# Design review: a helical minibinder for the nascent polypeptide-associated complex protein

## The starting design and how it sits

The starting design is an 83-residue minibinder that lays two helices against the nascent polypeptide-associated complex protein from the TACK group of archaea. The target sequence may represent one domain of that protein.

Target: MMFRGNRQFRRMFDKMGLNMNQLDDVEEVIIKTASKDIIVKKPTVAEIQAQDSTIYQVVAEDIEEIEKEVKKFNEEDVMLVAQQAGVSKEEAEKALEEAEGDLARAILMLTT

Starting binder: SLKEELEKILAEVQEEFYAIITKVVLIFFKIQKVEEELEEKGEDNKELQAEKEKLNKELMEKLEEAEKLHEEIKKLKAEIAAQ

Modelled complex:
């Protein structure tokens, strides 16, 4: 059985409780997560309206991922390093970032 | 319980349904692109006409699969509501 055009497609979608809209001229889609941003340039996007939800299908050919800085230490670590090394919280935080959360390494960096 | 088992099955069928819908929409866009190429290169281009026919067949097959899953979802929801 051959599919015959746009009308049959829309009828079958309607039967399933779905409505599809193509979004024209989409410049980018940005997906922001806690650890990274995903940037999709000039994607093909369909909006699919279901009974109780809306789905966006993004067909991606040009994707850029930008890693967010995930801290491997907390405020208590910063305060400990600052106290032990005799430096400001700002200086302790920078050392902890460079030491990737290793408190002993951060203290050594600040005291030697 | 039976209700909890039915709800797990429903979630699995719903996931499959939307995965197939994703494929259907992708194929629909591919067909549009082939139709644009036919308009540019001529409707008598045999390679593009063959590609269009292949994609239309694939689209219909996936739509039929989606319809079956949709009917199964309706039945599962009705059975869960009866519990």

All structures and binding effects described here come from computation, and none has been measured.

Helix 1 supplies most of the interface. Binder F17, I21, V24 and F28 meet a largely hydrophobic surface that includes target F9, F13, M16 and L18. Binder Y18, T22, L26, F29 and Q32 face the target's strands, and binder V25 spans both regions. Helix 2 runs along the target's N-terminal segment, from M2 to M16.

## The helix 1 face and its surroundings

The first mutant is Y18G/K23M/F28L. In the starting binder, Y18 rests against target A50 and I55, K23 has no lasting partner on the target, and F28 touches target N6, F9 and M20. The combination is expected to hurt and is set aside. G18 and M23 make no stable contact, while L28 meets target F3, F9 and M20. Binder V24 loses target F9, and binder Q32 loses its hydrogen bond to target Q22. Glycine is a plausible culprit, since it removes an aromatic contact and tends to destabilize helices, but its effect is not isolated.

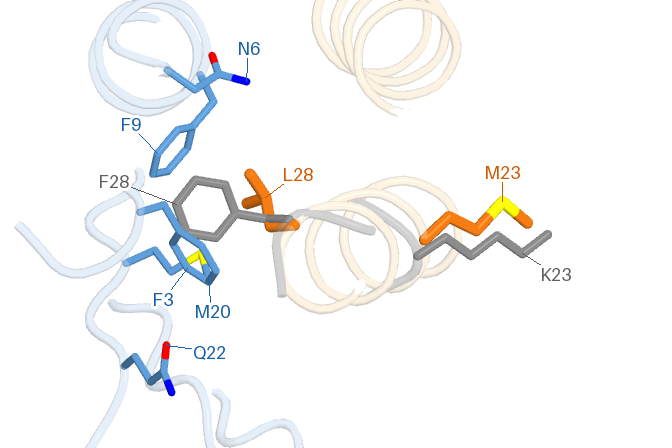
F28L and K23M, with old side chains in gray, new ones in orange, and target F3, N6, F9, M20 and Q22 in blue. Each close-up shows one of several predicted models, with close polar atoms joined by dashes; only those that persist from model to model count as bonds in the text.

E72Q neutralizes a helix 2 glutamate that does not engage the target. The calculation is indifferent, and the starting design remains the current lead. The glutamine also stays out of the interface.

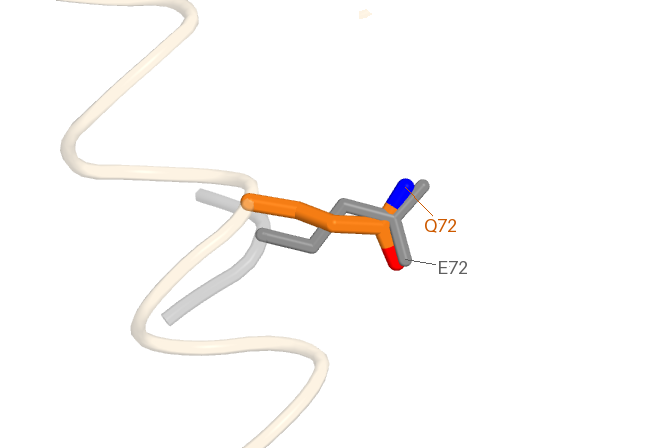
E72Q, with no target residue near enough to draw.

In L26Y/F28L/L59M, the outgoing L26 touches target V59, F28 touches target N6, F9 and M20, and L59 lies against target F3 and F9. This mutant is favored by the calculation and becomes the current lead, with all three replacements carried forward. Y26 keeps target V59, L28 retains only target F9, and M59 only target F3. Binder V25 also loses target M20. These sparser contacts do not explain the gain, and no single replacement can be credited.

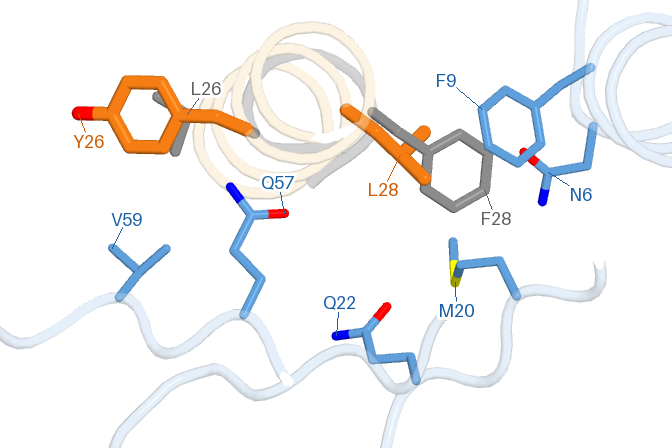
F28L and L26Y among target N6, F9, M20, Q22, Q57 and V59.

V25I/K33H/A66G alters a valine that touches target F13, I48 and Q57, a lysine salt-bridged to target E61, and an alanine against target M16. The calculation disfavors it. Although I25 adds target F9 and M20, H33 forms no salt bridge and G66 only grazes target M16. Binder I21 shifts from target I48 to M16, and binder M60 loses target Q8. Crowding at the center, the lost charge pair or a glycine within helix 2 could each contribute.

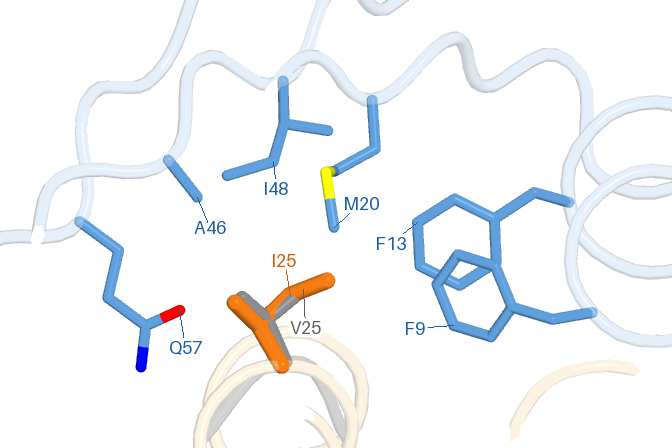
V25I surrounded by target F9, F13, M20, A46, I48 and Q57.

Next comes F29N/E53I/M59L. In the current lead, F29 covers target Q22, T44, A46 and V59, E53 has no persistent contact, and M59 touches target F3. These replacements are expected to hurt and are not kept. N29 trades the ring's packing for a hydrogen bond to target Q57, and neither I53 nor L59 holds a contact. Neighboring contacts rearrange, with binder Y18 gaining a hydrogen bond to target S53 and binder V25 exchanging target F13 for M20. The new hydrogen bonds, which must compete with water, probably cannot repay the loss of a ring lying across the strands.

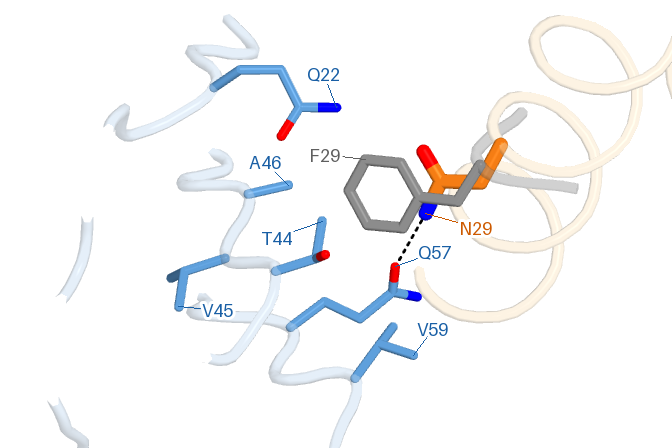
F29N facing target Q22, T44, V45, A46, Q57 and V59.

F17I/Y18H/L28F acts at both ends of the helix 1 face. Binder F17 touches target M16 and L18, Y18 touches target A50 and I55, and L28 touches target F9. The mutant is disfavored by the calculation. I17 only brushes target M16, and H18 has no stable contact. F28 regains target N6 and M20, and binder E67 forms a salt bridge with target K15, but binder I21 loses target I48 and binder F29 loses target V59. Reduced packing at binder positions 17 and 18 is a likely cause, consistent with the earlier glycine mutant.

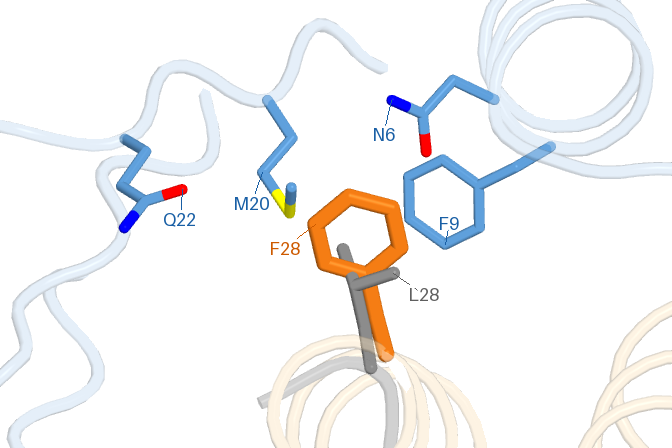
L28F beside target N6, F9, M20 and Q22.

## The outer surface and the strand-facing side

E4K/K54A/K74Q changes three charged residues, none of which engages the target. It is expected to make little difference, so the current lead stands. The new side chains also lie outside the interface, which suggests that charge at these sites matters little.

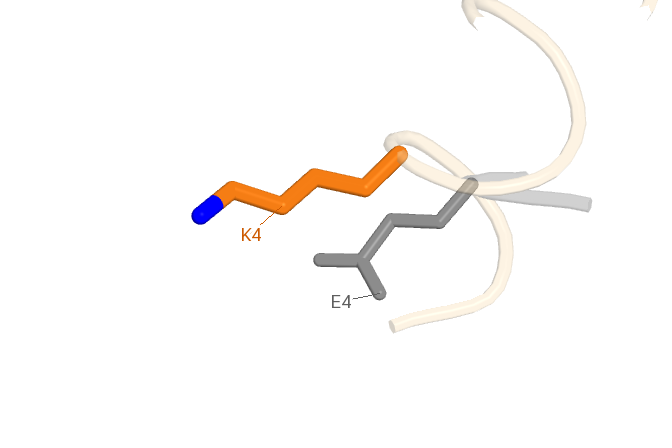
E4K, with no target residue within drawing distance.

I21V/Y26F/E53K shortens an isoleucine that touches target F13, L18 and I48, removes the hydroxyl from a tyrosine on target V59, and reverses the charge of a residue with no stable contact. The calculation has no clear preference, and the mutant is not adopted. V21 and F26 keep the same partners, K53 remains free, and binder M60 loses target Q8. The two conservative replacements seem to preserve the packing that matters.

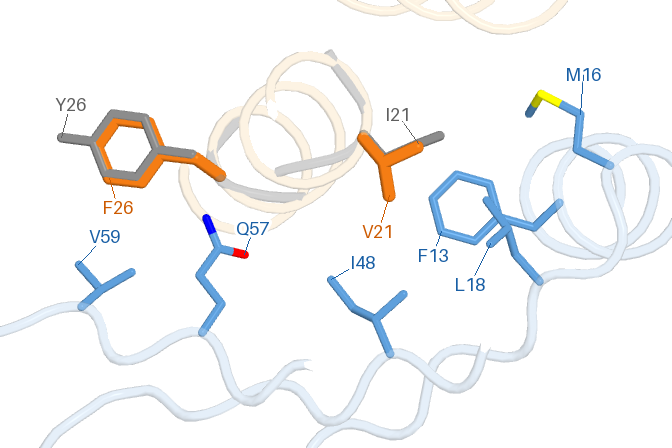
I21V and Y26F with target F13, M16, L18, I48, Q57 and V59.

K33Y replaces the lysine that pairs with target E61. The expected effect is neutral, and lysine stays. Y33 finds no lasting contact, so the salt bridge appears dispensable, as exposed charge pairs often are. Its loss is therefore a less likely explanation for the V25I/K33H/A66G result.

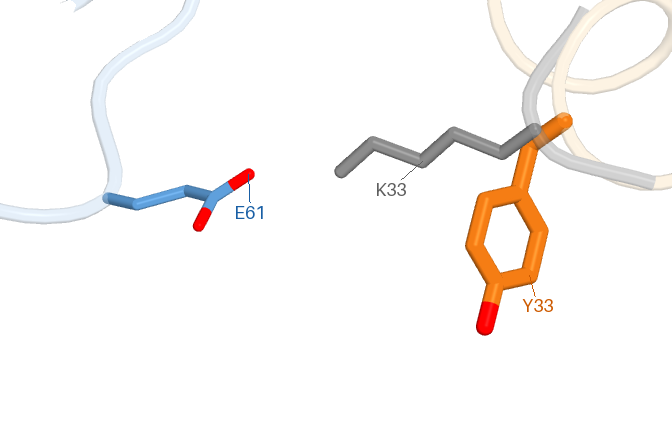
K33Y near target E61.

In Y18W/T22F/K23Q, the original Y18 lies on target A50 and I55, T22 has a backbone hydrogen bond with target Q57, and K23 makes no stable contact. This mutant is expected to help, and all three replacements pass into the current lead. W18 keeps the tyrosine's partners and adds target L18 and I48. F22 preserves the backbone hydrogen bond while covering target I48, I55 and Q57, and Q23 stays uninvolved. Binder I21 and V25 give up target I48, while binder I21 gains target M16 and binder L63 gains target F9. The two larger rings probably bury the hydrophobic strand surface more fully, though their separate shares are unknown.

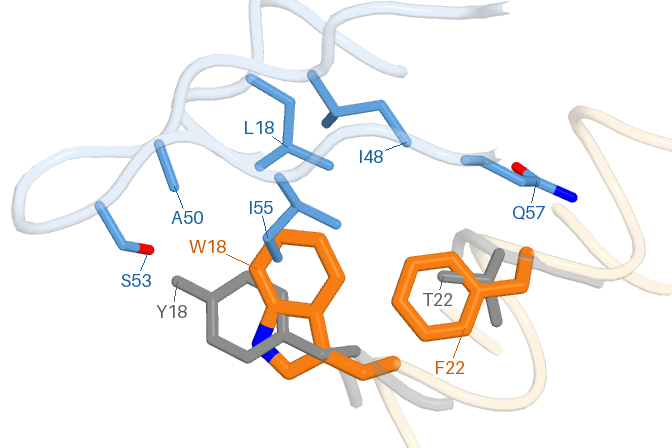
Y18W and T22F against target L18, I48, A50, S53, I55 and Q57.

K54A, now on its own, trims a helix 2 lysine that has no target partner. It is neither favored nor disfavored and is not carried forward. Alanine makes no contact either, in keeping with a site outside the interface.

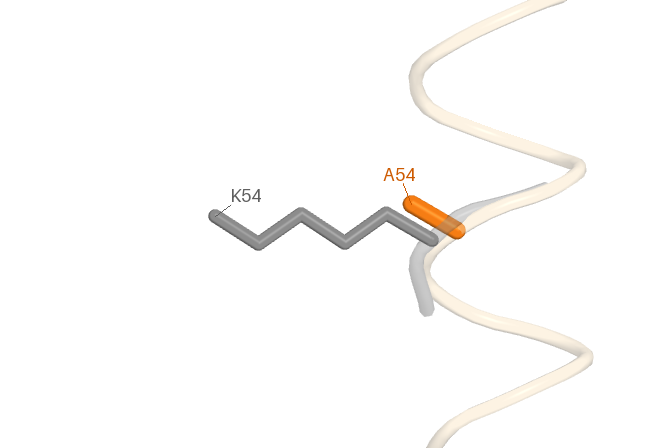
K54A, with no target residue close enough to appear.

## The center of the interface

V24A reduces a side chain that sits against target F9 and F13. The calculation favors it, and it joins the current lead. A24 only skims target F9, while neighboring binder V25 now reaches that ring. Here the predicted gain belongs to one replacement. The smaller residue may let the helix settle more comfortably against the target's phenylalanines, and alanine also suits a helix better than β-branched valine does.

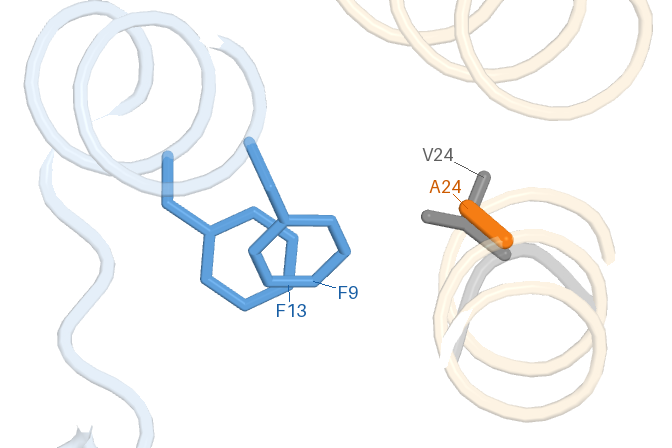
V24A next to target F9 and F13.

F22H/V25T/L63V involves both helices. Binder F22 covers target I48, I55 and Q57, V25 touches target F9, F13, M20 and Q57, and L63 touches target F9, M12 and F13. The combination is expected to hurt badly. H22 keeps the backbone hydrogen bond and gains further hydrogen bonding to target Q57, but leaves target I48 and I55. T25 retains only target Q57, and V63 only target M12. Other contacts shuffle, including a return of binder I21 to target I48. The likely cause is that more polar or smaller side chains leave much of the target's hydrophobic surface poorly covered.

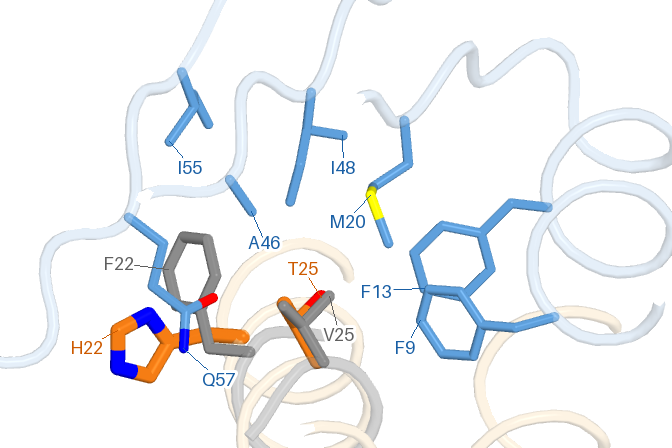
V25T and F22H with target F9, F13, M20, A46, I48, I55 and Q57.

F22H/L28F/A66E replaces the same phenylalanine, together with L28, which now touches target F3, N6, F9 and M20, and A66, which touches target M16. It is strongly disfavored by the calculation, and the current lead is unchanged. H22 again engages only target Q57, F28 lacks the contact with target F3, and E66 remains against target M16. Binder V25 loses target F9, and binder F29 loses target V59. Because both large setbacks share F22H, uncovering target I48 and I55 is a reasonable suspect. Bulk at binder position 28 or charge at position 66 may also contribute.

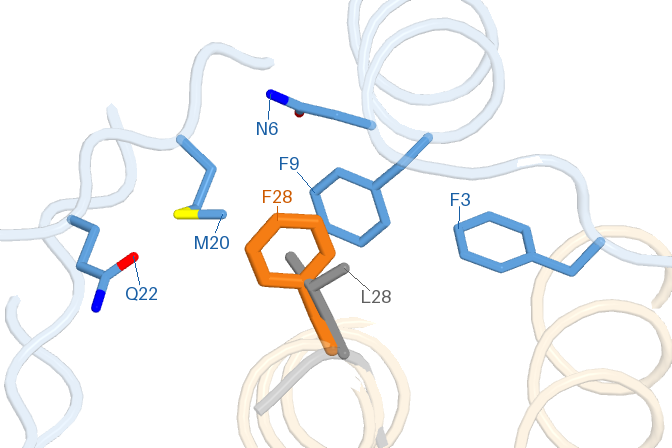
L28F alongside target F3, N6, F9, M20 and Q22.

## Helix 2 along the target's helix

H70D puts an acid in place of a histidine that touches target M16. Little change is expected, and histidine is retained. D70 touches the same methionine, suggesting that this edge contact is not selective about chemistry.

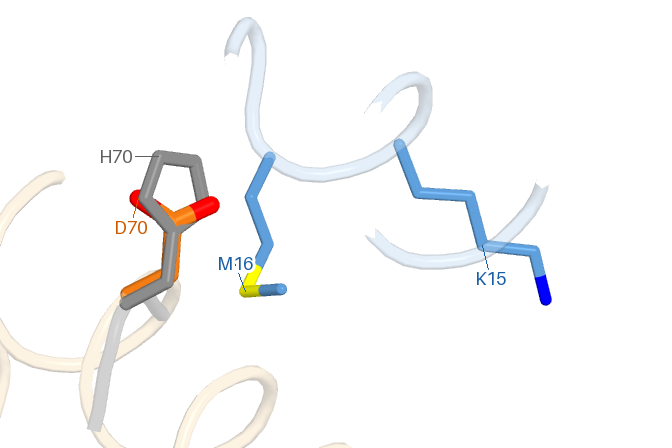
H70D near target K15 and M16.

M60F introduces a ring where methionine touches target Q8. The calculation places it about level with the current lead, which keeps M60. F60 spreads over target G5, Q8, F9 and M12, and binder E67 gains target M16, while binder V25 loses target F9. The gains and the loss may offset each other, so a wider footprint need not improve predicted binding.

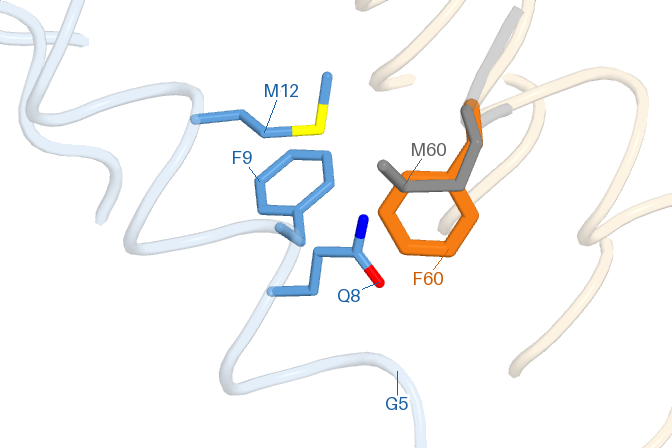
M60F against target G5, Q8, F9 and M12.

E67F exchanges a glutamate lying on target M12 for an aromatic residue. It is expected neither to help nor to hurt and is left out. F67 reaches target M12, K15 and M16, but this rim may be too exposed for extra coverage to count.

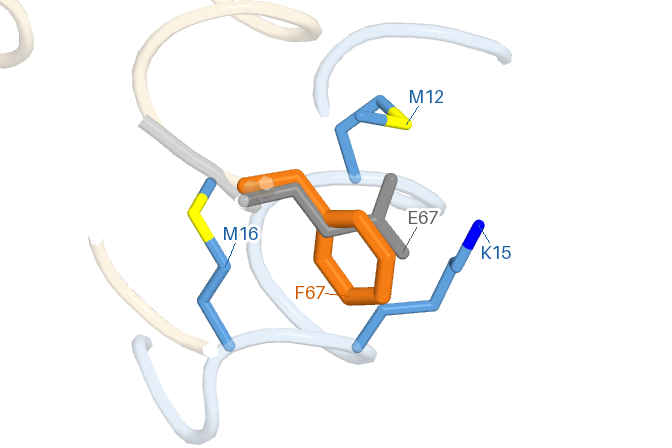
E67F beside target M12, K15 and M16.

E67D shortens that same glutamate on target M12 while preserving its charge. The calculation again shows no real preference, so E67 stays. D67 touches target M12 and K15 and forms a salt bridge with the lysine. Since glutamate, aspartate and phenylalanine fare alike, the position appears permissive.

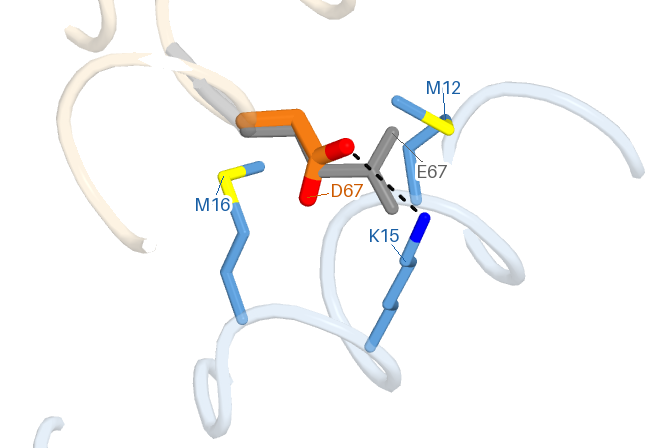
E67D with target M12, K15 and M16.

## The interface as a whole

The best design overall carries Y18W/T22F/K23Q/V24A/L26Y/F28L/L59M. It is strongly favored over the starting design by the calculation, and its interface is predicted with confidence.

Final binder: SLKEELEKILAEVQEEFWAIIFQAVYILFKIQKVEEELEEKGEDNKELQAEKEKLNKEMMEKLEEAEKLHEEIKKLKAEIAAQ

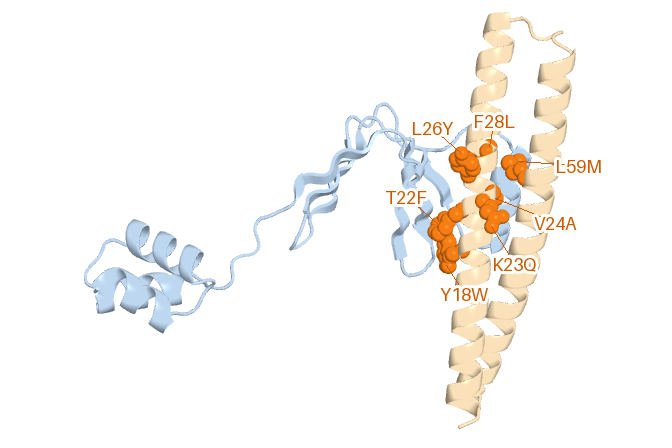
The final complex, with the target in pale blue, the binder in pale orange, and side chains that differ from the start as orange spheres.

The predictions favor a continuous hydrophobic face on helix 1, with large aromatics toward the target's strands. Binder W18 and F22 cover the patch around target I48 and I55, while binder F29 covers target Q22, T44, A46 and V59. Either tyrosine or phenylalanine appears acceptable at binder position 26, and binder Q32 supplies a hydrogen bond to target Q22.

Around target F9 and F13, the favored designs use modest aliphatic side chains: alanine at binder position 24, valine at 25, and leucine at 28 and 63, with isoleucine or valine tolerated at 21. Only the preference for A24 rests on a single replacement. Binder F17 and M59 extend this nonpolar surface.

The disfavored mutants, all of them combinations, argue against glycine within the helices, smaller residues at binder positions 17, 18 and 63, and polar replacements at 22, 25 and 29, even where these add hydrogen bonds. Peripheral salt bridges, extra rings at binder positions 60 and 67, and charge changes on the outer surface are expected to offer little.